User: The target is a DUF5615 domain-containing protein from the Patescibacteria group.

Target sequence: MPSKKIRLKLYADENFPLTSVKYLRSLGVSIIHAYSKSYIQKSDSFHLKISKSLNRALITRDRDFTYNWTSLKDHPGIILISPGSQTSDSVNQVYNKAFKKLTPIFVSGSLVMITRDKIIRNKEGIIEDYFLK

Starting binder sequence: MSAEEAVERVREALETSGLDGERALFGYARFQYHVALEDWRNEGRSDEEAEAVYERMLEEVREVLERRR

In silico complex, binder last:
Amino acid sequence: MPSKKIRLKLYADENFPLTSVKYLRSLGVSIIHAYSKSYIQKSDSFHLKISKSLNRALITRDRDFTYNWTSLKDHPGIILISPGSQTSDSVNQVYNKAFKKLTPIFVSGSLVMITRDKIIRNKEGIIEDYFLK
Amino acid sequence: MSAEEAVERVREALETSGLDGERALFGYARFQYHVALEDWRNEGRSDEEAEAVYERMLEEVREVLERRR
């Protein structure tokens, strides 16, 4: 149920579940999926470039974004969903638990990993943990 | 992913990245620890194994800092 007028805008890579895209849209979240852009090639830098040009945070399940460190100073941010299980239900549950924390201000310039029990934010090397439940 | 793979990814990123400063380097290692920990929990592996890998990642950071002096 959408409860706020200002919401984080998202760009999802092709590995992010389409059923989760539909779920997030039902909550009022503005989200663009890579398949709707007739995506041909997928690399970490491609997704980062596109999400930045769209002024949208990148939402992904691909942990490779954690290994190719690049400053996100002027980027809307990255949300990495890592619930253990790769099902759309697990993604939806974890996002829903984290929803109130995922504001544009919180995510901007940051890599935000959401696990089954934590939100871990890395903003230019400053790590902050927030427990879920 | 294997413990050796996780450490190697950290080593390469530290050597090729534009990361600057002690805080950023240690923050990166801590973040990679959390990624590795989630994998090991999903595979039923021990937290002790994850902590050992974290210590190895911290040593890679210390070596980079020593080389940059």

Advisor: All structures and outcomes here come from computation, with nothing measured in an assay.

User: Say whether proline in place of the binder's Ala13 and lysine in place of its Tyr28 raise predicted binding.

Advisor: They don't; they are predicted to lower it. Neither this candidate nor the start has a reliable pose, so contacts offer no explanation. Proline may disrupt helix 1.

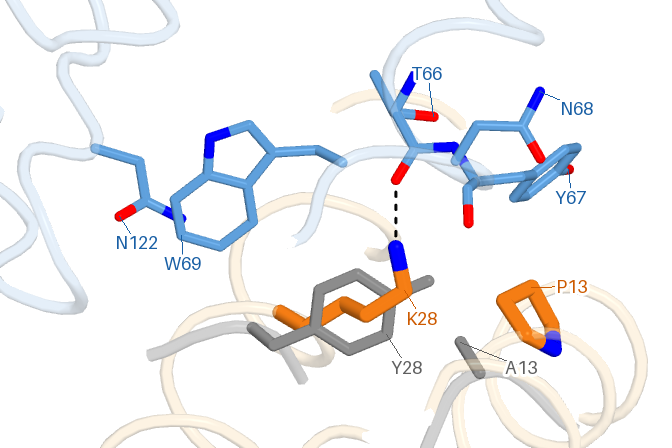
Lys28 and Pro13 near target Tyr67 and Trp69, with old side chains gray, new ones orange and target residues blue. Throughout, dashed lines are the polar contacts of just the one model drawn; the description keeps to bonds found in a majority of the models.

User: Would one anticipate lower predicted affinity than the start's with isoleucine in place of Tyr28 and histidine in place of Phe31?

Advisor: Yes, weaker binding is predicted. Helix 2 gives up two large aromatic side chains, but the placement remains too uncertain to say why that hurts.

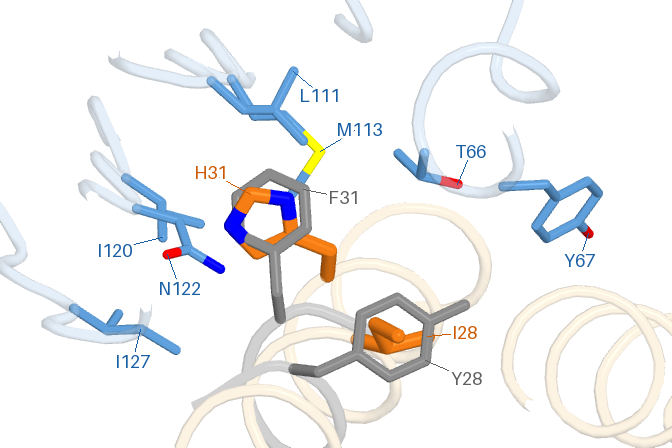
Binder Ile28 and His31 near target Tyr67, Leu111 and Ile120.

User: Would you expect lysine in place of Arg9, aspartate in place of Ser17, threonine in place of Glu38 and proline in place of Asn42 to loosen the hold?

Advisor: Yes, the predicted hold loosens, again without a trustworthy pose. Proline could distort the end of helix 2.

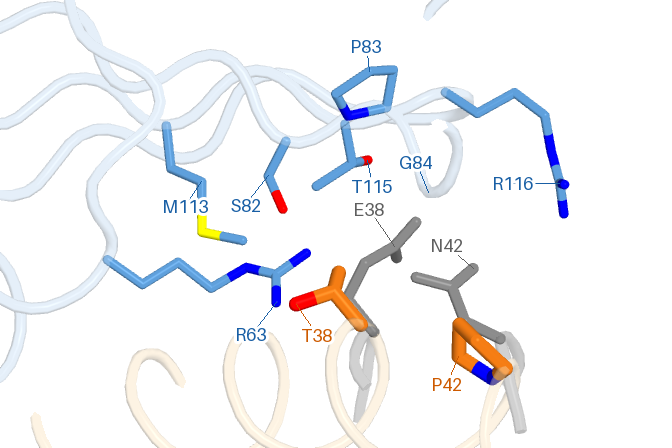
Binder Thr38 and Pro42 near target Arg63, Ser82 and Gly84.

User: What are glutamine in place of Leu19, valine in place of Ala24, tyrosine in place of Phe31 and methionine in place of Gln32 likely to do?

Advisor: Likely diminish binding, as modelled. These loop and helix 2 replacements yield no dependable contacts to interpret. The start remains the best design so far.

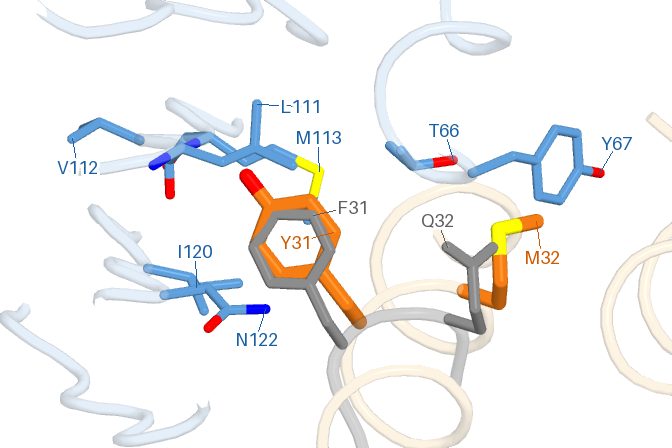
Binder Tyr31 and Met32 near target Thr66, Tyr67 and Met113.

User: Does computed affinity improve with lysine in place of Arg9, leucine in place of Arg30, tyrosine in place of His34 and aspartate in place of Glu38?

Advisor: Yes, predicted affinity improves, and a confident pose emerges. On binder helix 1, Lys9 rests against target Tyr67. On helix 2, Leu30 meets target Ile127, and Tyr34 covers target Ile120 and Ile127. Binder Asp38 forms a salt bridge with target Arg63 and a hydrogen bond with Ser82.

Leucine and tyrosine plausibly suit those hydrophobic strand residues better than arginine and histidine, though no replacement is isolated. All four carry forward.

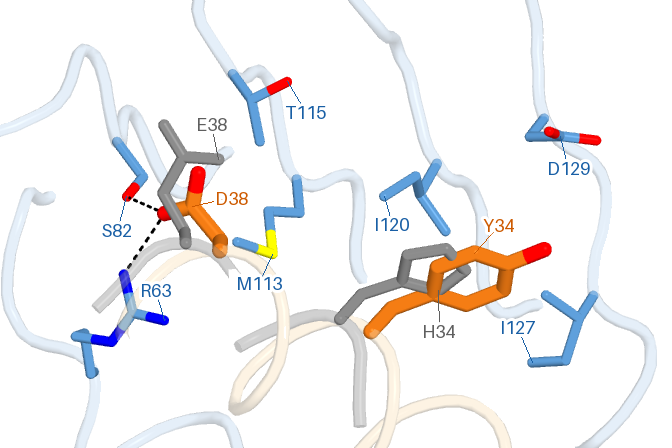
Binder Asp38 and Tyr34 near target Arg63, Ser82, Ile120 and Ile127.

User: With histidine in place of Tyr28, phenylalanine in place of Leu30, tryptophan in place of Phe31 and glutamine in place of Asp38, is modelled binding tightened or loosened?

Advisor: Greatly loosened, by the look of the prediction, which no longer settles on a pose. In the best design so far, binder Tyr28 lies against target Tyr67 and Trp69, while binder Phe31 nestles among target Leu111, Met113, Ile120 and Ile127. Larger rings at 30 and 31 may not fit, and glutamine lacks Asp38's charge for target Arg63.

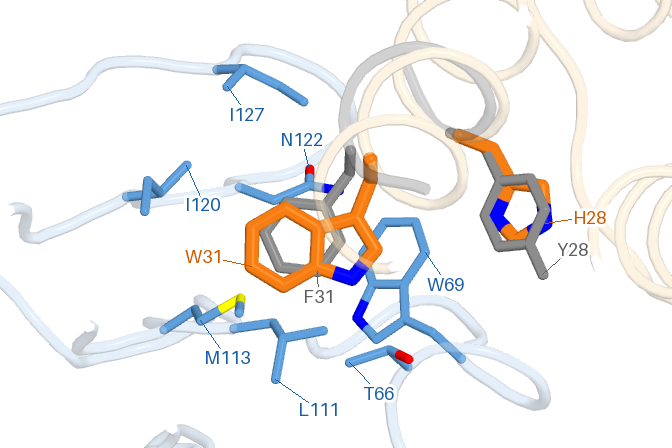
Binder Trp31 and His28 near target Trp69, Met113 and Ile120.

User: Say whether methionine in place of Leu30, glutamine in place of Arg41 and alanine in place of Asn42 raise predicted binding.

Advisor: They don't; predicted binding falls sharply and the pose becomes unreliable. Binder Leu30 otherwise touches target Ile127, binder Arg41 pairs with target Asp117, and binder Asn42 hydrogen-bonds to target Arg116. Removing the charge and the amide may unfasten this end of helix 2.

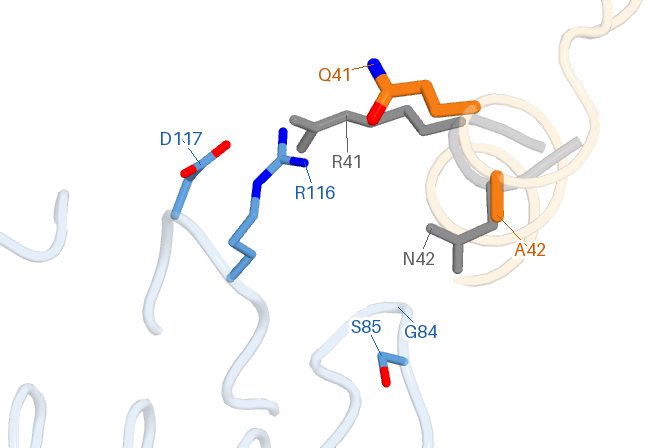
Binder Gln41 and Ala42 near target Arg116 and Asp117.

User: Would one anticipate lower predicted affinity with glutamate in place of Tyr28 and glutamate in place of Asp39?

Advisor: No; much better binding is predicted. Position 28 trades its contacts with target Tyr67 and Trp69 for a hydrogen bond to target Asn122. Binder Asp39 only grazes target Arg63, whereas Glu39 makes a salt bridge, presumably through its longer reach. Binder Leu19 and Arg23 also gain contacts along target Glu124 to Ile126. Both replacements stay, with the credit unresolved.

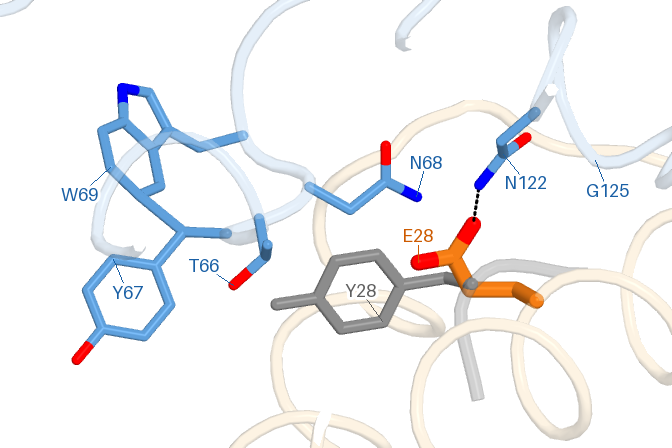
Binder Glu28 near target Trp69 and Asn122.

User: Would you expect threonine in place of Ala24, histidine in place of Gly27, phenylalanine in place of Leu30 and histidine in place of Asn42 to loosen the hold?

Advisor: Yes, the modelled hold loosens considerably, leaving no credible pose. In the best design so far, binder Ala24, Gly27 and Leu30 face target Gly125 and Ile127, and binder Asn42 skims target Gly84. Rings at 27 and 30 may push helix 2 away.

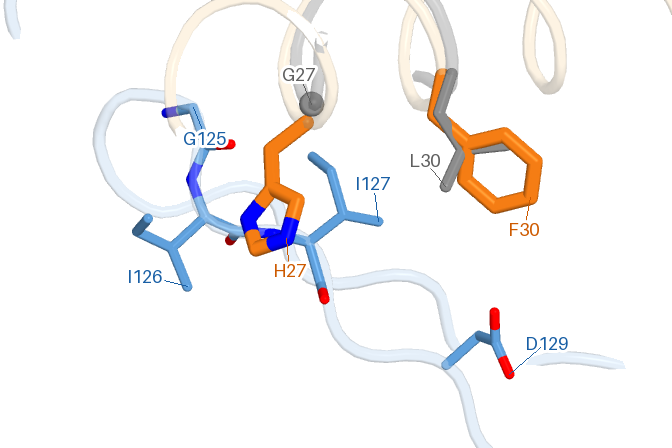
Phe30 and His27, laid onto the earlier design's pose, near target Gly125 and Ile127.

User: What are aspartate in place of Gly18, leucine in place of Ala24 and glutamine in place of Glu39 likely to do?

Advisor: Likely enhance predicted binding substantially. In the binder's loop, Asp18 reaches target Thr70, where glycine has no steady partner. Binder position 24 shifts from target Gly125 to Glu124. Binder Gln39 still touches target Arg63, without the salt bridge.

Elsewhere, binder Lys9 pairs with target Asp64 and binder Val10 meets target Tyr67 and Trp69, while binder Leu19 and Arg23 lose their recent contacts. The gain may reflect a reseating that engages helix 1 more fully. All three carry forward.

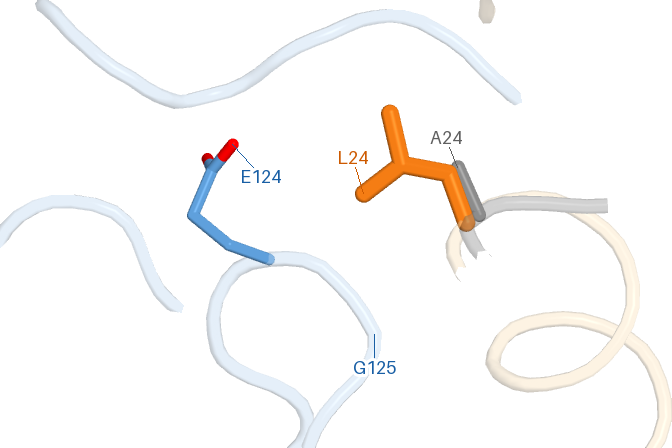
Leu24 near target Glu124 and Gly125, with the old binder laid onto the new pose.

User: Does computed affinity improve with alanine in place of Gly27, glutamate in place of Gln39 and lysine in place of Glu59?

Advisor: No, predicted affinity drops steeply, and the placement becomes uncertain. Binder Glu59, on helix 3, has no steady target contact to lose, and glutamate at 39 has already appeared in an improved candidate. Suspicion therefore falls on position 27, where glycine brushes target Asn122, Gly125 and Ile127.

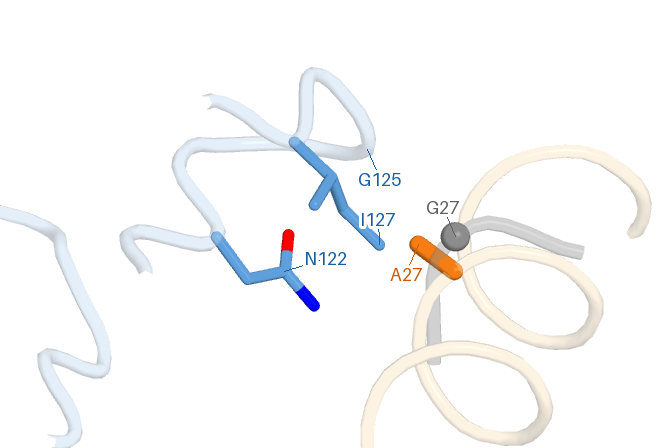
Binder Ala27 near target Asn122, Gly125 and Ile127.

User: With arginine in place of Glu12, alanine in place of Gly27 and glutamate in place of Arg56, is modelled binding tightened or loosened?

Advisor: Markedly loosened, the prediction suggests. Binder positions 12 and 56 make no steady target contact either way. Binder Ala27 presses on target Gly125 and Ile127, while binder Lys9 and Val10 lose target Tyr67, and the bridge to target Asp64 breaks. Even one methyl group may tilt the binder, though alanine is never tried alone.

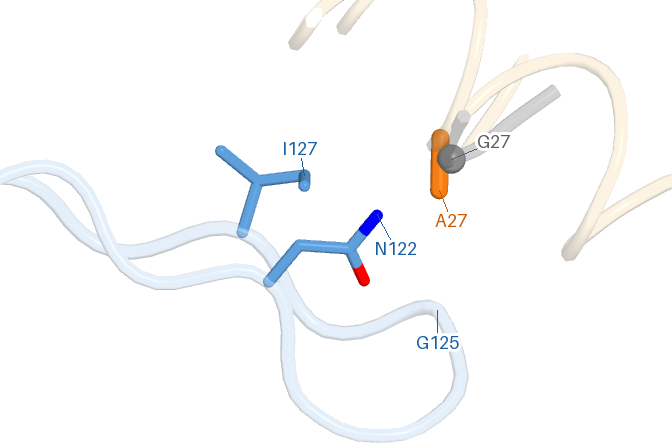
Binder Ala27 beside target Gly125 and Ile127.

User: Say whether glutamine in place of Glu28, isoleucine in place of Ala36 and glutamate in place of Gln39 raise predicted binding.

Advisor: They do, as modelled. Binder Gln28 keeps glutamate's contacts with target Trp69 and Asn122 and adds a hydrogen bond to the target's Thr66 backbone. An amide can donate to a backbone carbonyl, which a carboxylate cannot, so this may contribute. Binder Ile36 just reaches target Tyr67, and binder Glu39, like glutamine, leans on target Arg63 without a salt bridge. This becomes the best design so far.

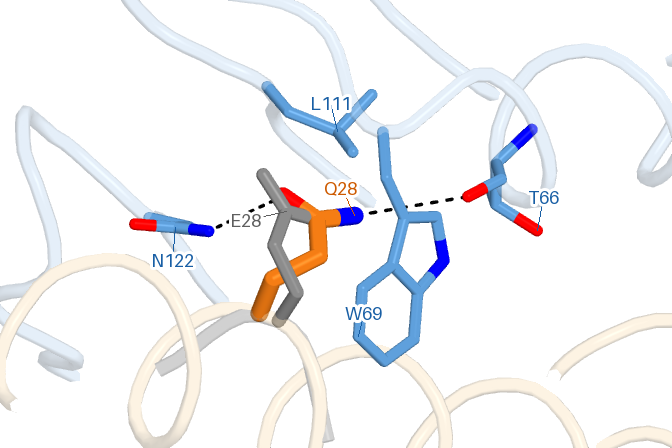
Binder Gln28 near target Thr66, Trp69 and Asn122.

User: Would one anticipate lower predicted affinity with phenylalanine in place of Leu25, aspartate in place of Gln28 and alanine in place of Phe31?

Advisor: Yes, far weaker binding is predicted, with no reliable pose. Alanine probably leaves the hydrophobic site around target Leu111, Met113 and Ile120 unfilled. Aspartate may be too short for Gln28's hydrogen bonds, and phenylalanine may crowd target Trp69, which binder Leu25 touches.

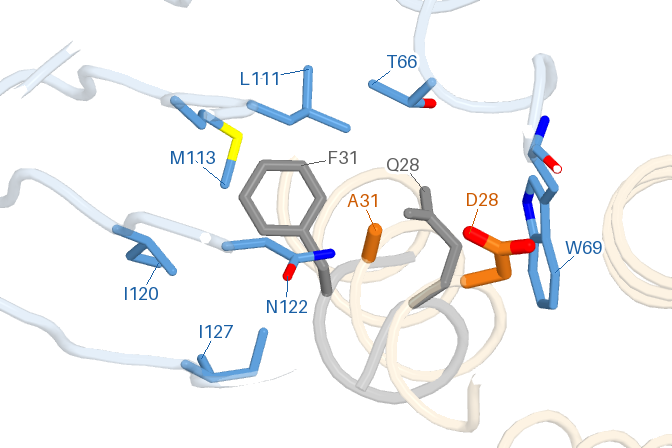
Ala31 and Asp28, laid onto the earlier design's pose, near target Trp69, Met113 and Asn122.

User: Would you expect phenylalanine in place of Leu14, methionine in place of Leu24 and isoleucine in place of Glu39 to loosen the hold?

Advisor: Yes, the predicted hold loosens. The three positions keep their respective target partners, Trp69, Glu124 and Arg63, so their own contacts don't explain it. Small shifts may matter, since binder Arg23, Asp38 and Val61 lose target Ile126, Met113 and Trp69, respectively.

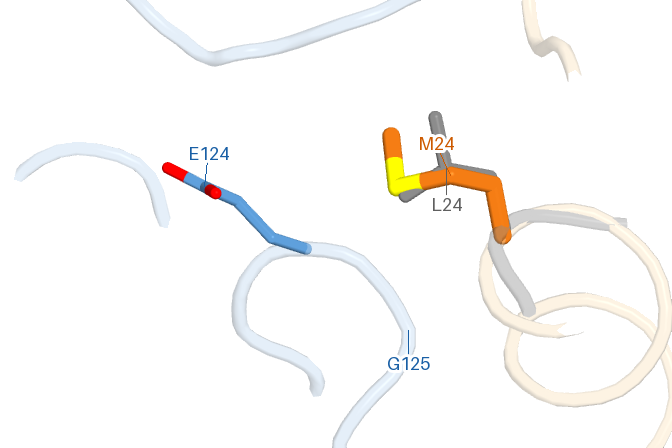
Binder Met24 near target Glu124 and Gly125.

User: What are alanine in place of Val10, threonine in place of Ser17 and arginine in place of Leu19 likely to do?

Advisor: Likely diminish predicted binding a great deal. Binder position 10 lets go of target Tyr67 and Trp69. In the binder's loop, position 17 loses its hydrogen bond to the target's Trp69 backbone, and position 19 leaves target Trp69, Thr70 and Ser71. Binder Asp18 loses its contacts too, suggesting that the grip on this target loop unravels as a unit.

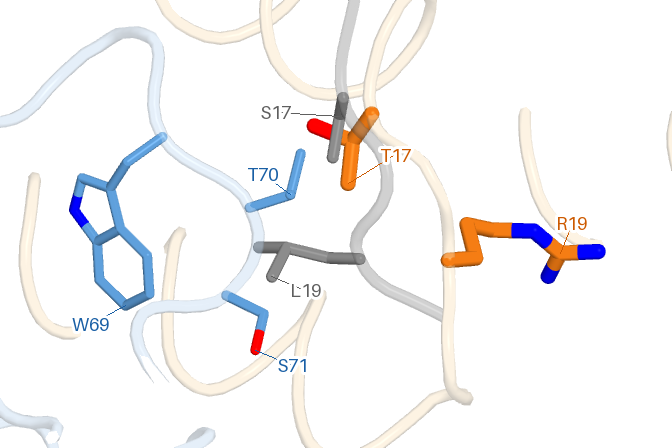
Binder Arg19 and Thr17 near target Trp69, Thr70 and Ser71.

User: Does computed affinity improve with phenylalanine in place of Asp18, methionine in place of Leu30, phenylalanine in place of Gln32 and isoleucine in place of Val61?

Advisor: No, predicted affinity drops heavily. Binder Met30 and Ile61 retain target Ile127 and Trp69, respectively. However, position 18 loses its hydrogen bond to the target's Ser71 backbone, and position 32 loses those to target Thr66 and Trp69. Phenylalanine's ring cannot replace these bonds, a plausible cause. Binder Lys9 also parts from target Asp64.

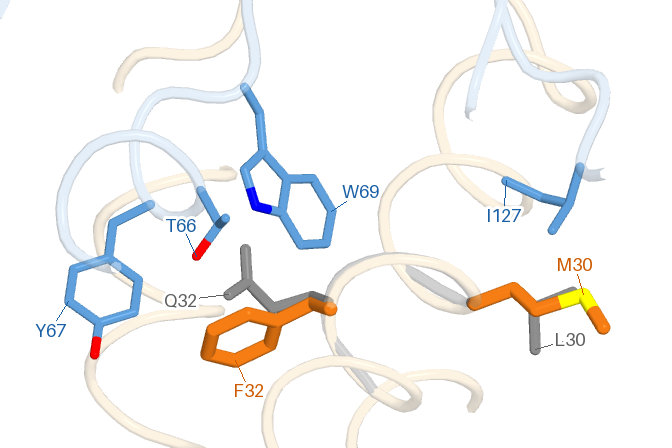
Binder Phe32 and Met30 near target Thr66, Tyr67, Trp69 and Ile127.

User: Which design comes out best overall?

Advisor: The candidate that introduces Gln28 and Ile36 alongside Glu39. It also inherits Lys9, Asp18, Leu24, Leu30, Tyr34 and Asp38. It is predicted to bind far better than the start, with a confident interface.

Its sequence: MSAEEAVEKVREALETSDLDGERLLFGQALFQYYVILDEWRNEGRSDEEAEAVYERMLEEVREVLERRR

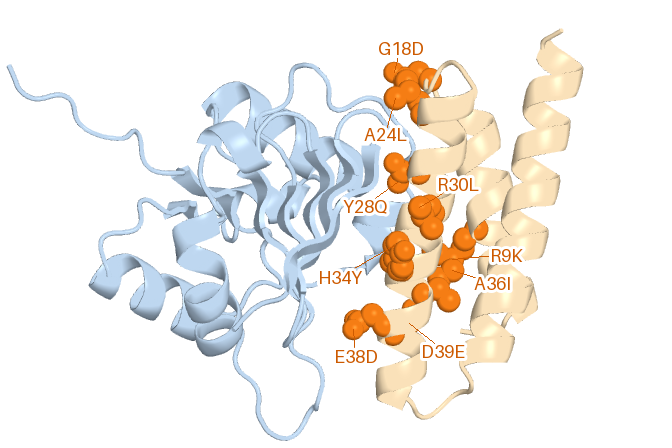
The whole final complex, with the target pale blue, the binder pale orange and side chains that differ from the start as orange spheres.

User: What does this target want from a binder?

Advisor: The predictions favor a hydrophobic face on binder helix 2, with Phe31 among target Leu111, Met113 and Ile120, flanked by Leu30, Tyr34 and Val35. They also favor enclosing target Trp69 with aliphatic side chains at binder positions 10, 14, 19, 25 and 61.

Around these patches, they favor hydrogen bonds from binder Ser17, Asp18, Gln28 and Gln32, and salt bridges from binder Lys9 to target Asp64 and binder Asp38 to target Arg63. Position 39 accommodates glutamate or glutamine.

Replacements always come in groups, so individual preferences are inferences. On that footing, the predictions argue against anything larger than glycine at 27, resizing Phe31, phenylalanine at 30, prolines within helices, and trading the hydrogen-bonding side chains at 18 and 32 for hydrophobic rings.